User: The target is a STAS domain-containing protein from Micromonosporaceae.

Target sequence: MVPENSKCVVTIVARDDRTVWMRLLGALDIDADPVLAAAVTRLSELAPRAVVLDLAGVTFAGATLCHFLVRTRTTVPGASILIRNASPQVQFVMTATGIDGLVVDGVERLPRSAG

Starting minibinder sequence: SFKTAEEVVREIRRRFKEGRITYEEAARIVLRFLRERYGVSEKELRRLEKRMEEIEKYSKSLFEKADNLIALFDVYVMRN

Predicted structure:
């Protein structure tokens, strides 16, 4: 059972003519699928060359994150996908599934002792 | 008995939600489906089994185990 947490929120926190900086907050479980699908649509409309995903506020990730990453890769052609602030849990999921080598162009994990 | 990957995921999620399946049983369903429907080699099935063991060891709850198993399956299906 997934703990009762804040709903998934997706925010474009910055953008320019090439890059979208997008922040994901909350639990990326099956209930987040509609919000993440809408985010993919927004990205396809912006057609960036790079999407930087900030996961610092993500409390859970699994199959739904993997689906979001694949759909972004297929729906937003030519965009690099870069992950920032992946927690140990998010890093484990990406490594165990192999998605980090399949659709993601870079992963930066959360700092351990330095900010 | 399953015709599509989507049917497998839907049924496994349902059985986990209802408390009617163990992780080991769900893993066996996934491996059988991949062997029968995707023709996955025994070498690759052993590799996937090892990943499923890692998931079981790492994941802290049945929910996490189930979701990580499904993530592994979905990513494998999507790449193949």
């Amino acid at each position: 059972m997934v703990p009762e947490n804040s709903k998934c929120v997706v925010t474009i926190v910055a953008r320019d003519d090439r890059t979208v900086w997008m922040r994901l907050l909350g639990a990326l479980d099956i209930d987040a699928d509609p919000v993440l699908a809408a985010a993919v649509t927004r990205l396809s409309e912006l057609a960036p060359r790079a999407v930087v995903l900030d996961l610092a506020g993500v409390t859970f990730a699994g199959a739904t994150l993997c689906h979001f990453l694949v759909r972004t890769r297929t729906t937003v052609p030519g965009a690099s996908i870069l992950i920032r602030n992946a927690s140990p849990q998010v890093q484990f999921v990406m490594t165990a599934t192999g998605i980090d080598g399949l659709v993601v162009d870079g992963v930066e994990r959360l700092p351990r002792s330095a900010g | 008995s399953f015709k599509t990957a989507e049917e497998v995921v839907r049924e496994i999620r349902r059985r986990f939600k209802e408390g009617r399946i163990t992780y080991e049983e769900a893993a066996r369903i996934v491996l059988r489906f991949l062997r029968e429907r995707y023709g996955v080699s025994e070498k690759e099935l052993r590799r996937l089994e090892k990943r499923m063991e890692e998931i079981e060891k790492y994941s802290k709850s049945l929910f996490e185990k189930a979701d990580n198993l499904i993530a592994l399956f979905d990513v494998y299906v999507m790449r193949n």

All structures and binding outcomes here come from computation, and none has been checked by experiment.

What does Y58T/V75S do in the first round?

Model: It is predicted to be strongly deleterious. In the starting binder, Tyr58 on helix 3 rests against the target's Phe92 and hydrogen-bonds to its Pro88 backbone, while Val75 on helix 4 nestles among the target's Cys66, Thr97 and Ile99. The variant cannot be placed reliably. Small hydroxyl-bearing side chains probably cover these largely nonpolar patches poorly, though either mutation could be responsible. The starting design stays.

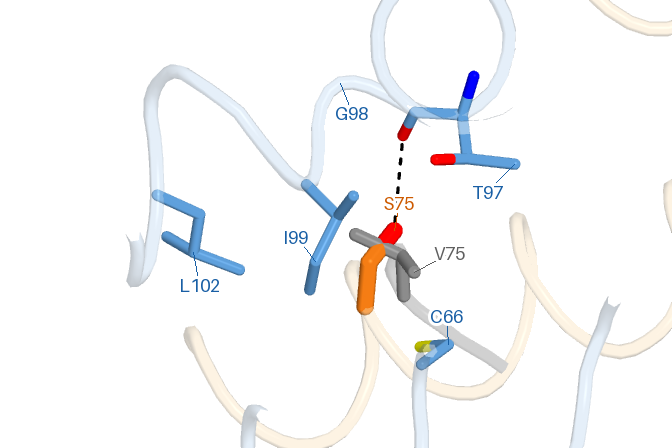
V75S near the target's Cys66, Thr97 and Ile99, with the old side chain gray, the new one orange and target residues blue. In every panel, a dashed line is a polar contact in that particular model; the discussion ignores those that don't recur across predictions.

User: What about F63R?

Model: Predicted affinity falls, so the binder keeps Phe63. That ring, on helix 4, lies against the target's Met1 and Phe60, whereas arginine only grazes the target's Asp29. A glancing approach to an opposite charge apparently cannot replace the hydrophobic contact.

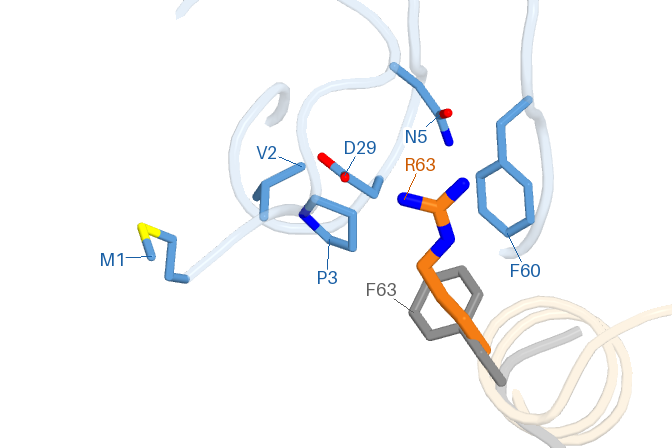
F63R with the target's Met1, Asp29 and Phe60.

User: How does R51Y/I70Y/A71S fare?

Model: It comes out far behind in the prediction and is dropped. The binder's Arg51, on helix 3, hydrogen-bonds to the backbone of the target's Thr95 and Ala96. On helix 4, Ala71 sits against the target's Ala63, which Ile70 just brushes. No dependable complex emerges for the variant. Tyrosine may be unable to reproduce arginine's hydrogen bonds, but the other mutations could matter as much.

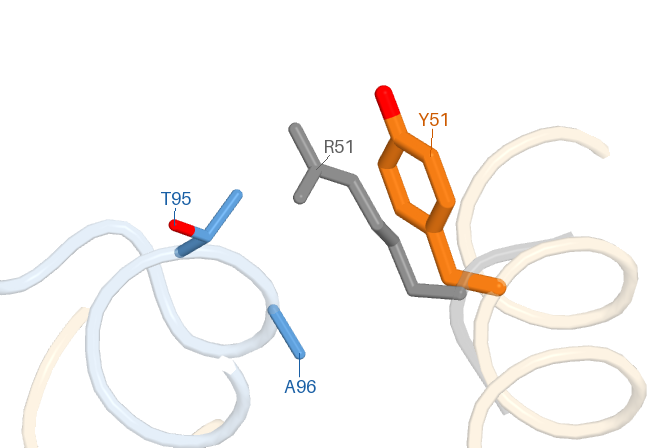
R51Y near the target's Thr95 and Ala96, with the variant overlaid on the earlier design's pose.

User: And A71L by itself?

Model: This single mutation is predicted to be strongly deleterious, and Ala71 stays. The alanine's methyl group meets the target's Ala63, and with leucine there the model finds no convincing way to dock the binder. The likely reason is that the helices approach too closely for a larger side chain, even a hydrophobic one.

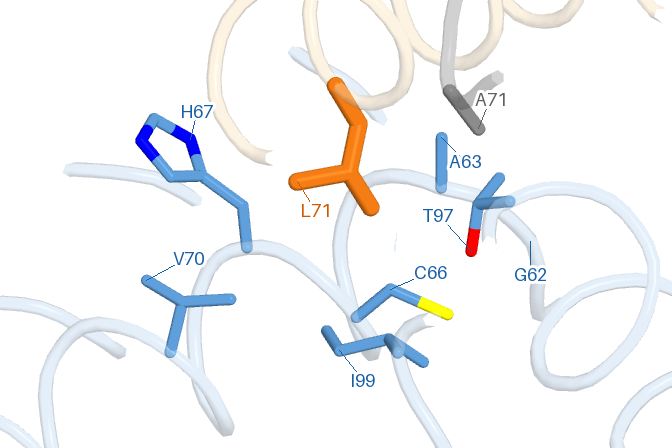
A71L among the target's Gly62, Ala63, Cys66 and His67.

User: What happens with I55F/D74E/R79L?

Model: Predicted affinity drops sharply, and the starting design remains in place. Its Ile55, on helix 3, leans on the target's Phe92. Asp74, on helix 4, touches and hydrogen-bonds to the target's His67, and Arg79, in the binder's tail, lies against the target's Leu102. The variant's position is too uncertain to read new contacts. A bulky ring at 55 or a longer acid at 74 could disturb the fit, but this round cannot separate the mutations.

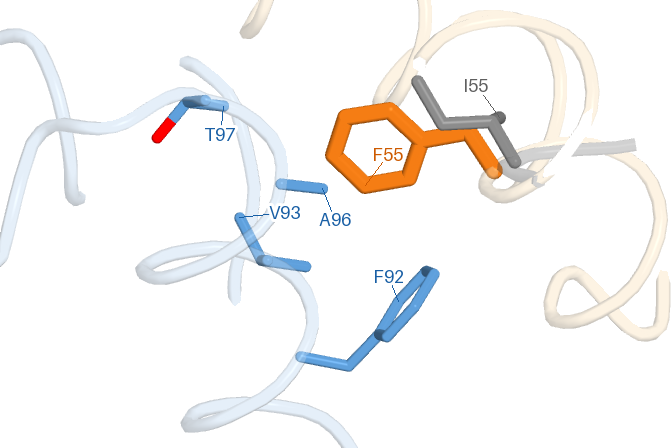
I55F beside the target's Phe92, Val93, Ala96 and Thr97.

User: What does R79L do alone?

Model: It comes out ahead in the prediction and gives the best design so far. Where the binder's arginine met the target's Leu102, leucine reaches both Leu102 and Val103, and the binder's Arg51 also settles against the target's Ala96. An uncharged, greasy side chain plausibly suits these aliphatic neighbors better. This suggests that the previous round's loss involved I55F, D74E or both.

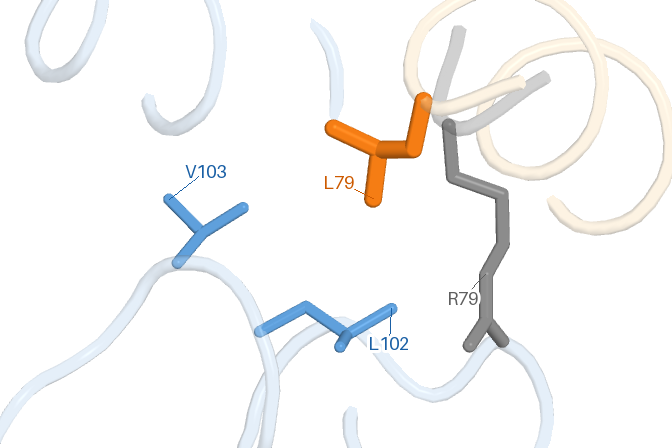
R79L with the target's Leu102 and Val103.

User: What comes of adding R28E/E54V?

Model: The pair is predicted to be beneficial, and both are carried forward. Binder position 28, on helix 2, makes no lasting contact with the target as either residue. On helix 3, Glu54 only skimmed the target's Phe92, while Val54 sits firmly against it. Nonpolar contact with that ring is a plausible source of the gain, though it is not isolated.

Nearby contacts shift too. The binder's Ile55 leaves Phe92, Tyr58 loses its hydrogen bond to the target's Pro88, and Arg51 trades its close packing with the target's Ala96 for a hydrogen bond to that residue's backbone.

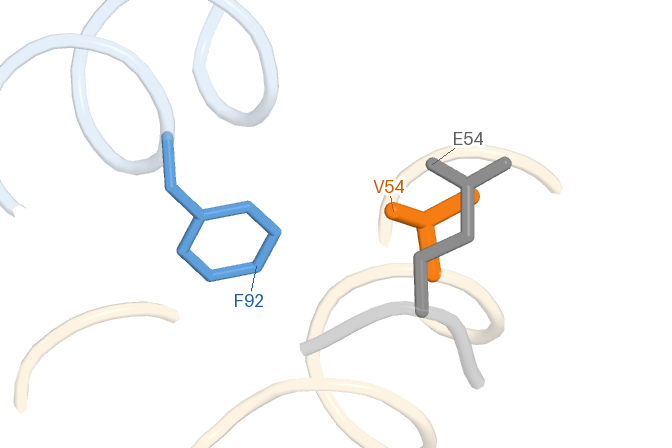
E54V beside the target's Phe92.

User: How about A71M/V75Y?

Model: This falls far behind the best design so far in the prediction, and neither mutation is kept. The binder's Ala71 fits against the target's Ala63 and Cys66, and Val75 against Cys66 and Ile99. Enlarging both, a turn apart on helix 4, leaves no credible bound arrangement. Crowding is the likely cause, in line with A71L.

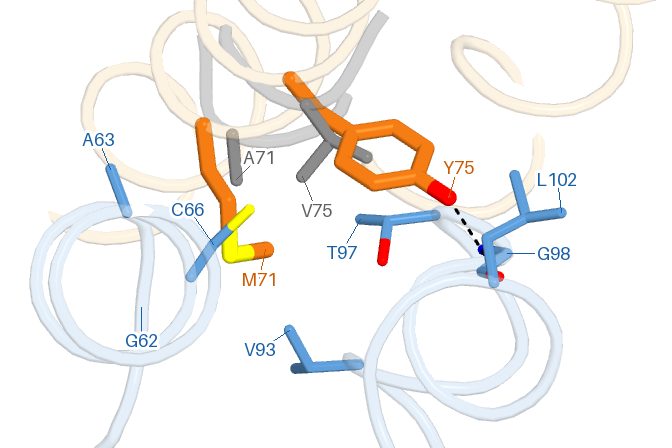
A71M/V75Y near the target's Ala63, Cys66, Thr97 and Leu102.

User: And Y58V/D67E?

Model: A large fall in affinity is predicted, so the pair is discarded. Valine at binder position 58 still reaches the target's Phe92, as tyrosine did. On helix 4, Asp67 lay against the target's Phe60 and hydrogen-bonded to the Ala63 backbone, but glutamate makes only faint contact with Gly62 and Ala63. The binder's Val75 gains the target's Thr97 without rescuing the result. Glutamate's extra length may misplace the carboxylate, although losing the tyrosine ring could also cost.

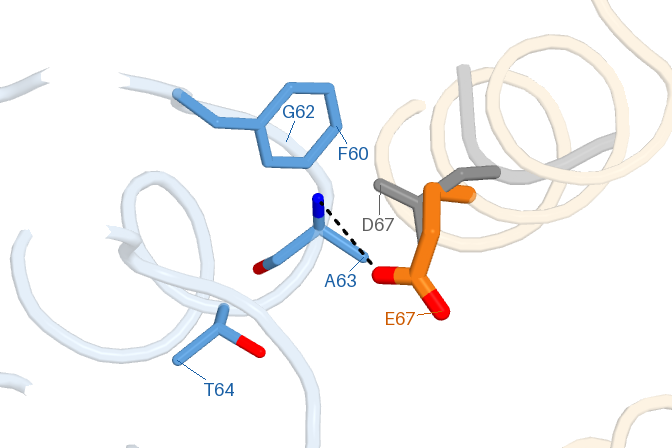
D67E near the target's Phe60, Gly62, Ala63 and Thr64.

User: What about Y58N/D67N at the same positions?

Model: It is predicted to be deleterious, though less severely, and Tyr58 and Asp67 stay. The binder's Asn58 still meets the target's Phe92, and Val75 again picks up Thr97. Asn67 keeps the contact with the target's Phe60 but loses the hydrogen bond to Ala63. Aspartate's short, charged side chain may be the better partner for backbone at the start of a target helix. Both rounds also remove Tyr58, however, so its share remains unknown.

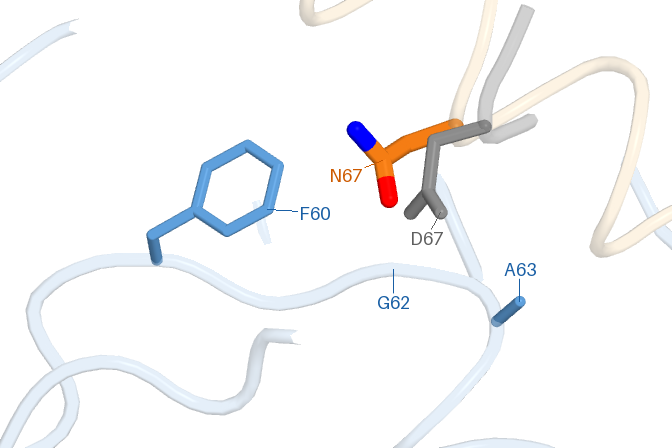
D67N with the target's Phe60, Gly62 and Ala63.

User: What does N68V/A71Y do?

Model: Predicted affinity falls steeply, and the best design so far is unchanged. On helix 4, Asn68 lightly touches the target's Gly62, Phe92, Val93 and Thr97, while Ala71 abuts Ala63 and Cys66. The variant has no trustworthy placement. Tyrosine probably overfills the space at 71, as leucine seemed to, so little can be concluded about valine at 68.

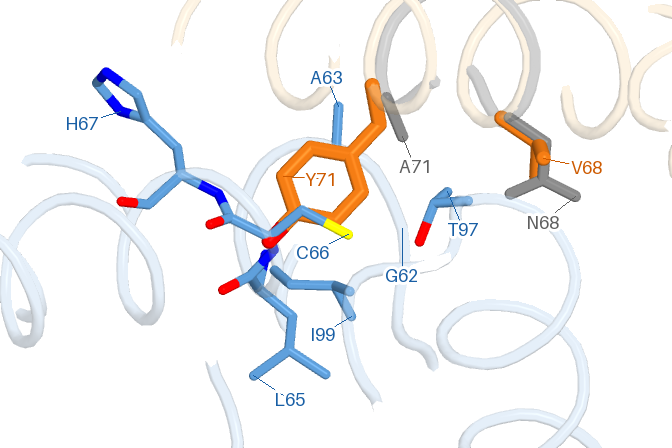
N68V/A71Y near the target's Gly62, Ala63, Cys66 and Thr97, with the variant overlaid on the earlier design's pose.

User: How does K60P/D74I turn out?

Model: Predicted affinity rises, and both mutations join the best design so far. Binder position 60, in the loop before helix 4, stays clear of the target before and after. Asp74 has by now lost its hold on the target's His67, and isoleucine restores contact there. A hydrophobic side chain may suit the face of that ring, while proline might stiffen the loop. Either could contribute.

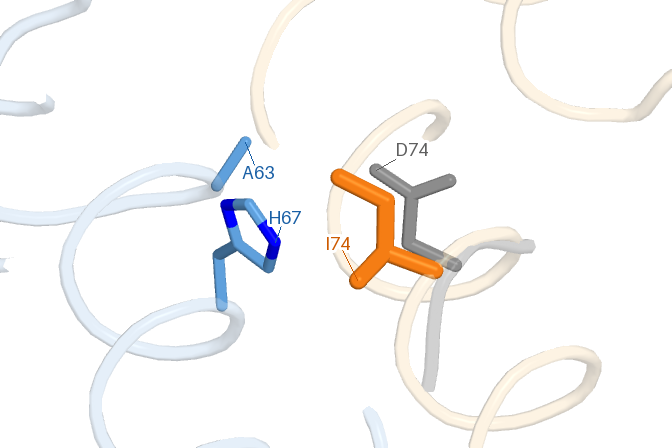
D74I beside the target's Ala63 and His67.

User: And I70E/M78L?

Model: The prediction puts it far behind, so it is set aside. The binder's Ile70 now rests on the target's Ala63, and Met78, just past helix 4, lies across the target's His67 and Val70. The variant yields no reliable docking. Putting a charge against alanine's methyl group could be costly, and branched leucine may fit differently from flexible methionine, but these effects are not separated.

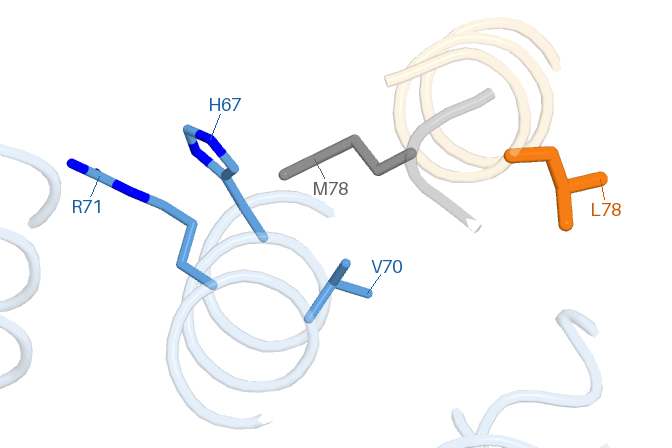
M78L near the target's His67, Val70 and Arg71, with the variant overlaid on the earlier design's pose.

User: What about I55Y/L79F?

Model: These are predicted to be strongly deleterious together, and neither is retained. The binder's Ile55 now contacts the target's Ala96, and Leu79 sits among the target's Val70, Leu102 and Val103. With rings at both positions, the model cannot settle on a complex. The earlier variant containing I55F also lost heavily, hinting that 55 has little room for an aromatic, although neither round tests that alone.

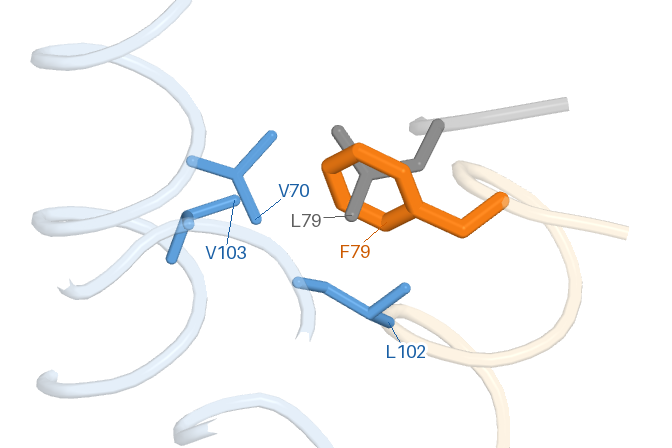
L79F among the target's Val70, Leu102 and Val103.

User: What is the effect of S59G/I70T/V75T?

Model: Predicted affinity drops a long way, so the best design so far stands. The binder's Ser59, in the loop after helix 3, just grazes the target's Phe92. Ile70 covers the target's Ala63, and Val75 meets Cys66 and Ile99. The variant's binding mode is unresolved. Threonine resembles valine in shape but brings a hydroxyl, so added polarity at 70 and 75 may be the problem. Glycine could also loosen the loop.

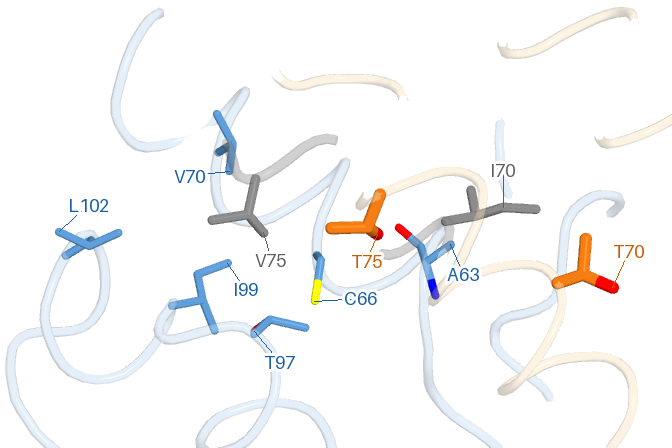
I70T/V75T near the target's Ala63, Cys66, Thr97 and Ile99, with the variant overlaid on the earlier design's pose.

User: And A26G/E64Q/M78G?

Model: This comes out ahead in the prediction, and all three are kept. Binder position 26, on helix 2, has no persistent target contact either way. On helix 4, Glu64 only brushed the target's Phe60 and Gln89, whereas neutral Gln64 lies against Phe60. Gly78 gives up methionine's contact with the target's His67 and merely skims Val70.

Elsewhere, the binder's Val75 gains the target's Thr97 and Asn80 gains Thr74, while Ile55 loses Ala96 and Leu79 loses Val70 and Leu102. Glycine may let the tail rearrange, but with such mixed changes the contacts do not clearly explain the gain.

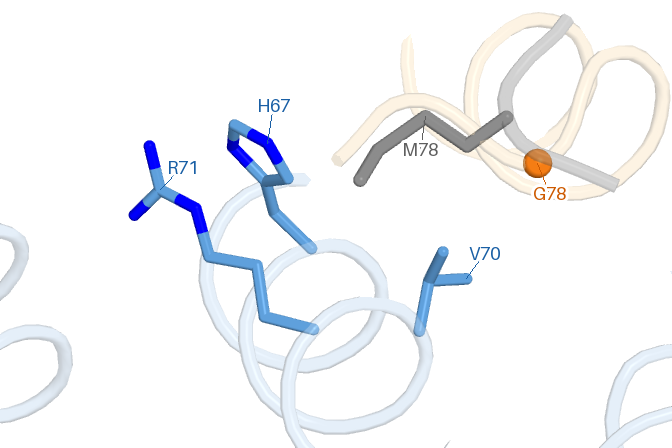
M78G near the target's His67, Val70 and Arg71.

User: Which design is best overall, and what does this target want from a binder?

Model: The best carries A26G/R28E/E54V/K60P/E64Q/D74I/M78G/R79L. It comes out far ahead of the start in the prediction, with a confidently modelled interface.

Final sequence: SFKTAEEVVREIRRRFKEGRITYEEGAEIVLRFLRERYGVSEKELRRLEKRMEVIEKYSPSLFQKADNLIALFIVYVGLN

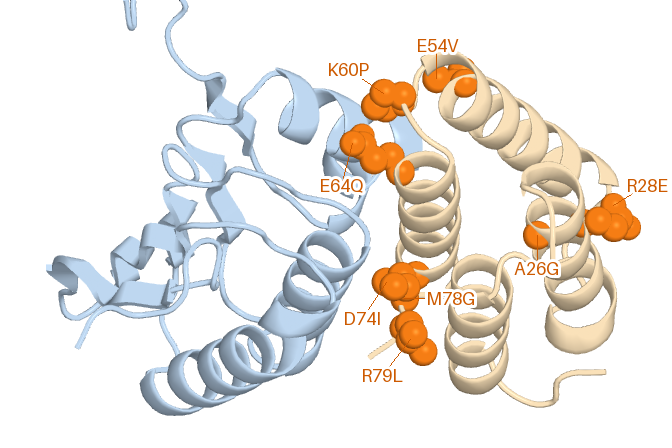
The whole final complex, with the target pale blue, the binder pale orange and side chains that differ from the start as orange spheres.

The predictions favor a close-fitting, mostly nonpolar face on binder helix 4. It needs a tiny residue at 71, with alanine against the target's Ala63 and Cys66. Around it, aliphatic side chains suit: Ile70 on the target's Ala63, Leu72 on Thr97, Ile74 on Ala63 and His67, and Val75 among Cys66, Thr97 and Ile99.

The target's exposed rings are best covered by uncharged side chains, with the binder's Phe63 and Gln64 on Phe60, and Val54 and Tyr58 on Phe92. Hydrogen bonds to the target's backbone come from Arg51, at Thr95 and Ala96, and from Asp67, at Ala63. In the binder's tail, Asn80 touches the target's Thr74 and hydrogen-bonds through its own backbone to His67. Leucine is favored over arginine at 79, though its contacts fade as the tail changes.

The clearest things to avoid, according to the predictions, are bulk at 71 and arginine in place of Phe63. Aromatics at 55, polar or bulky replacements at 70 and 75, and replacing Arg51, Tyr58 or Asp67 also look unfavorable, but that evidence comes only from combined mutations.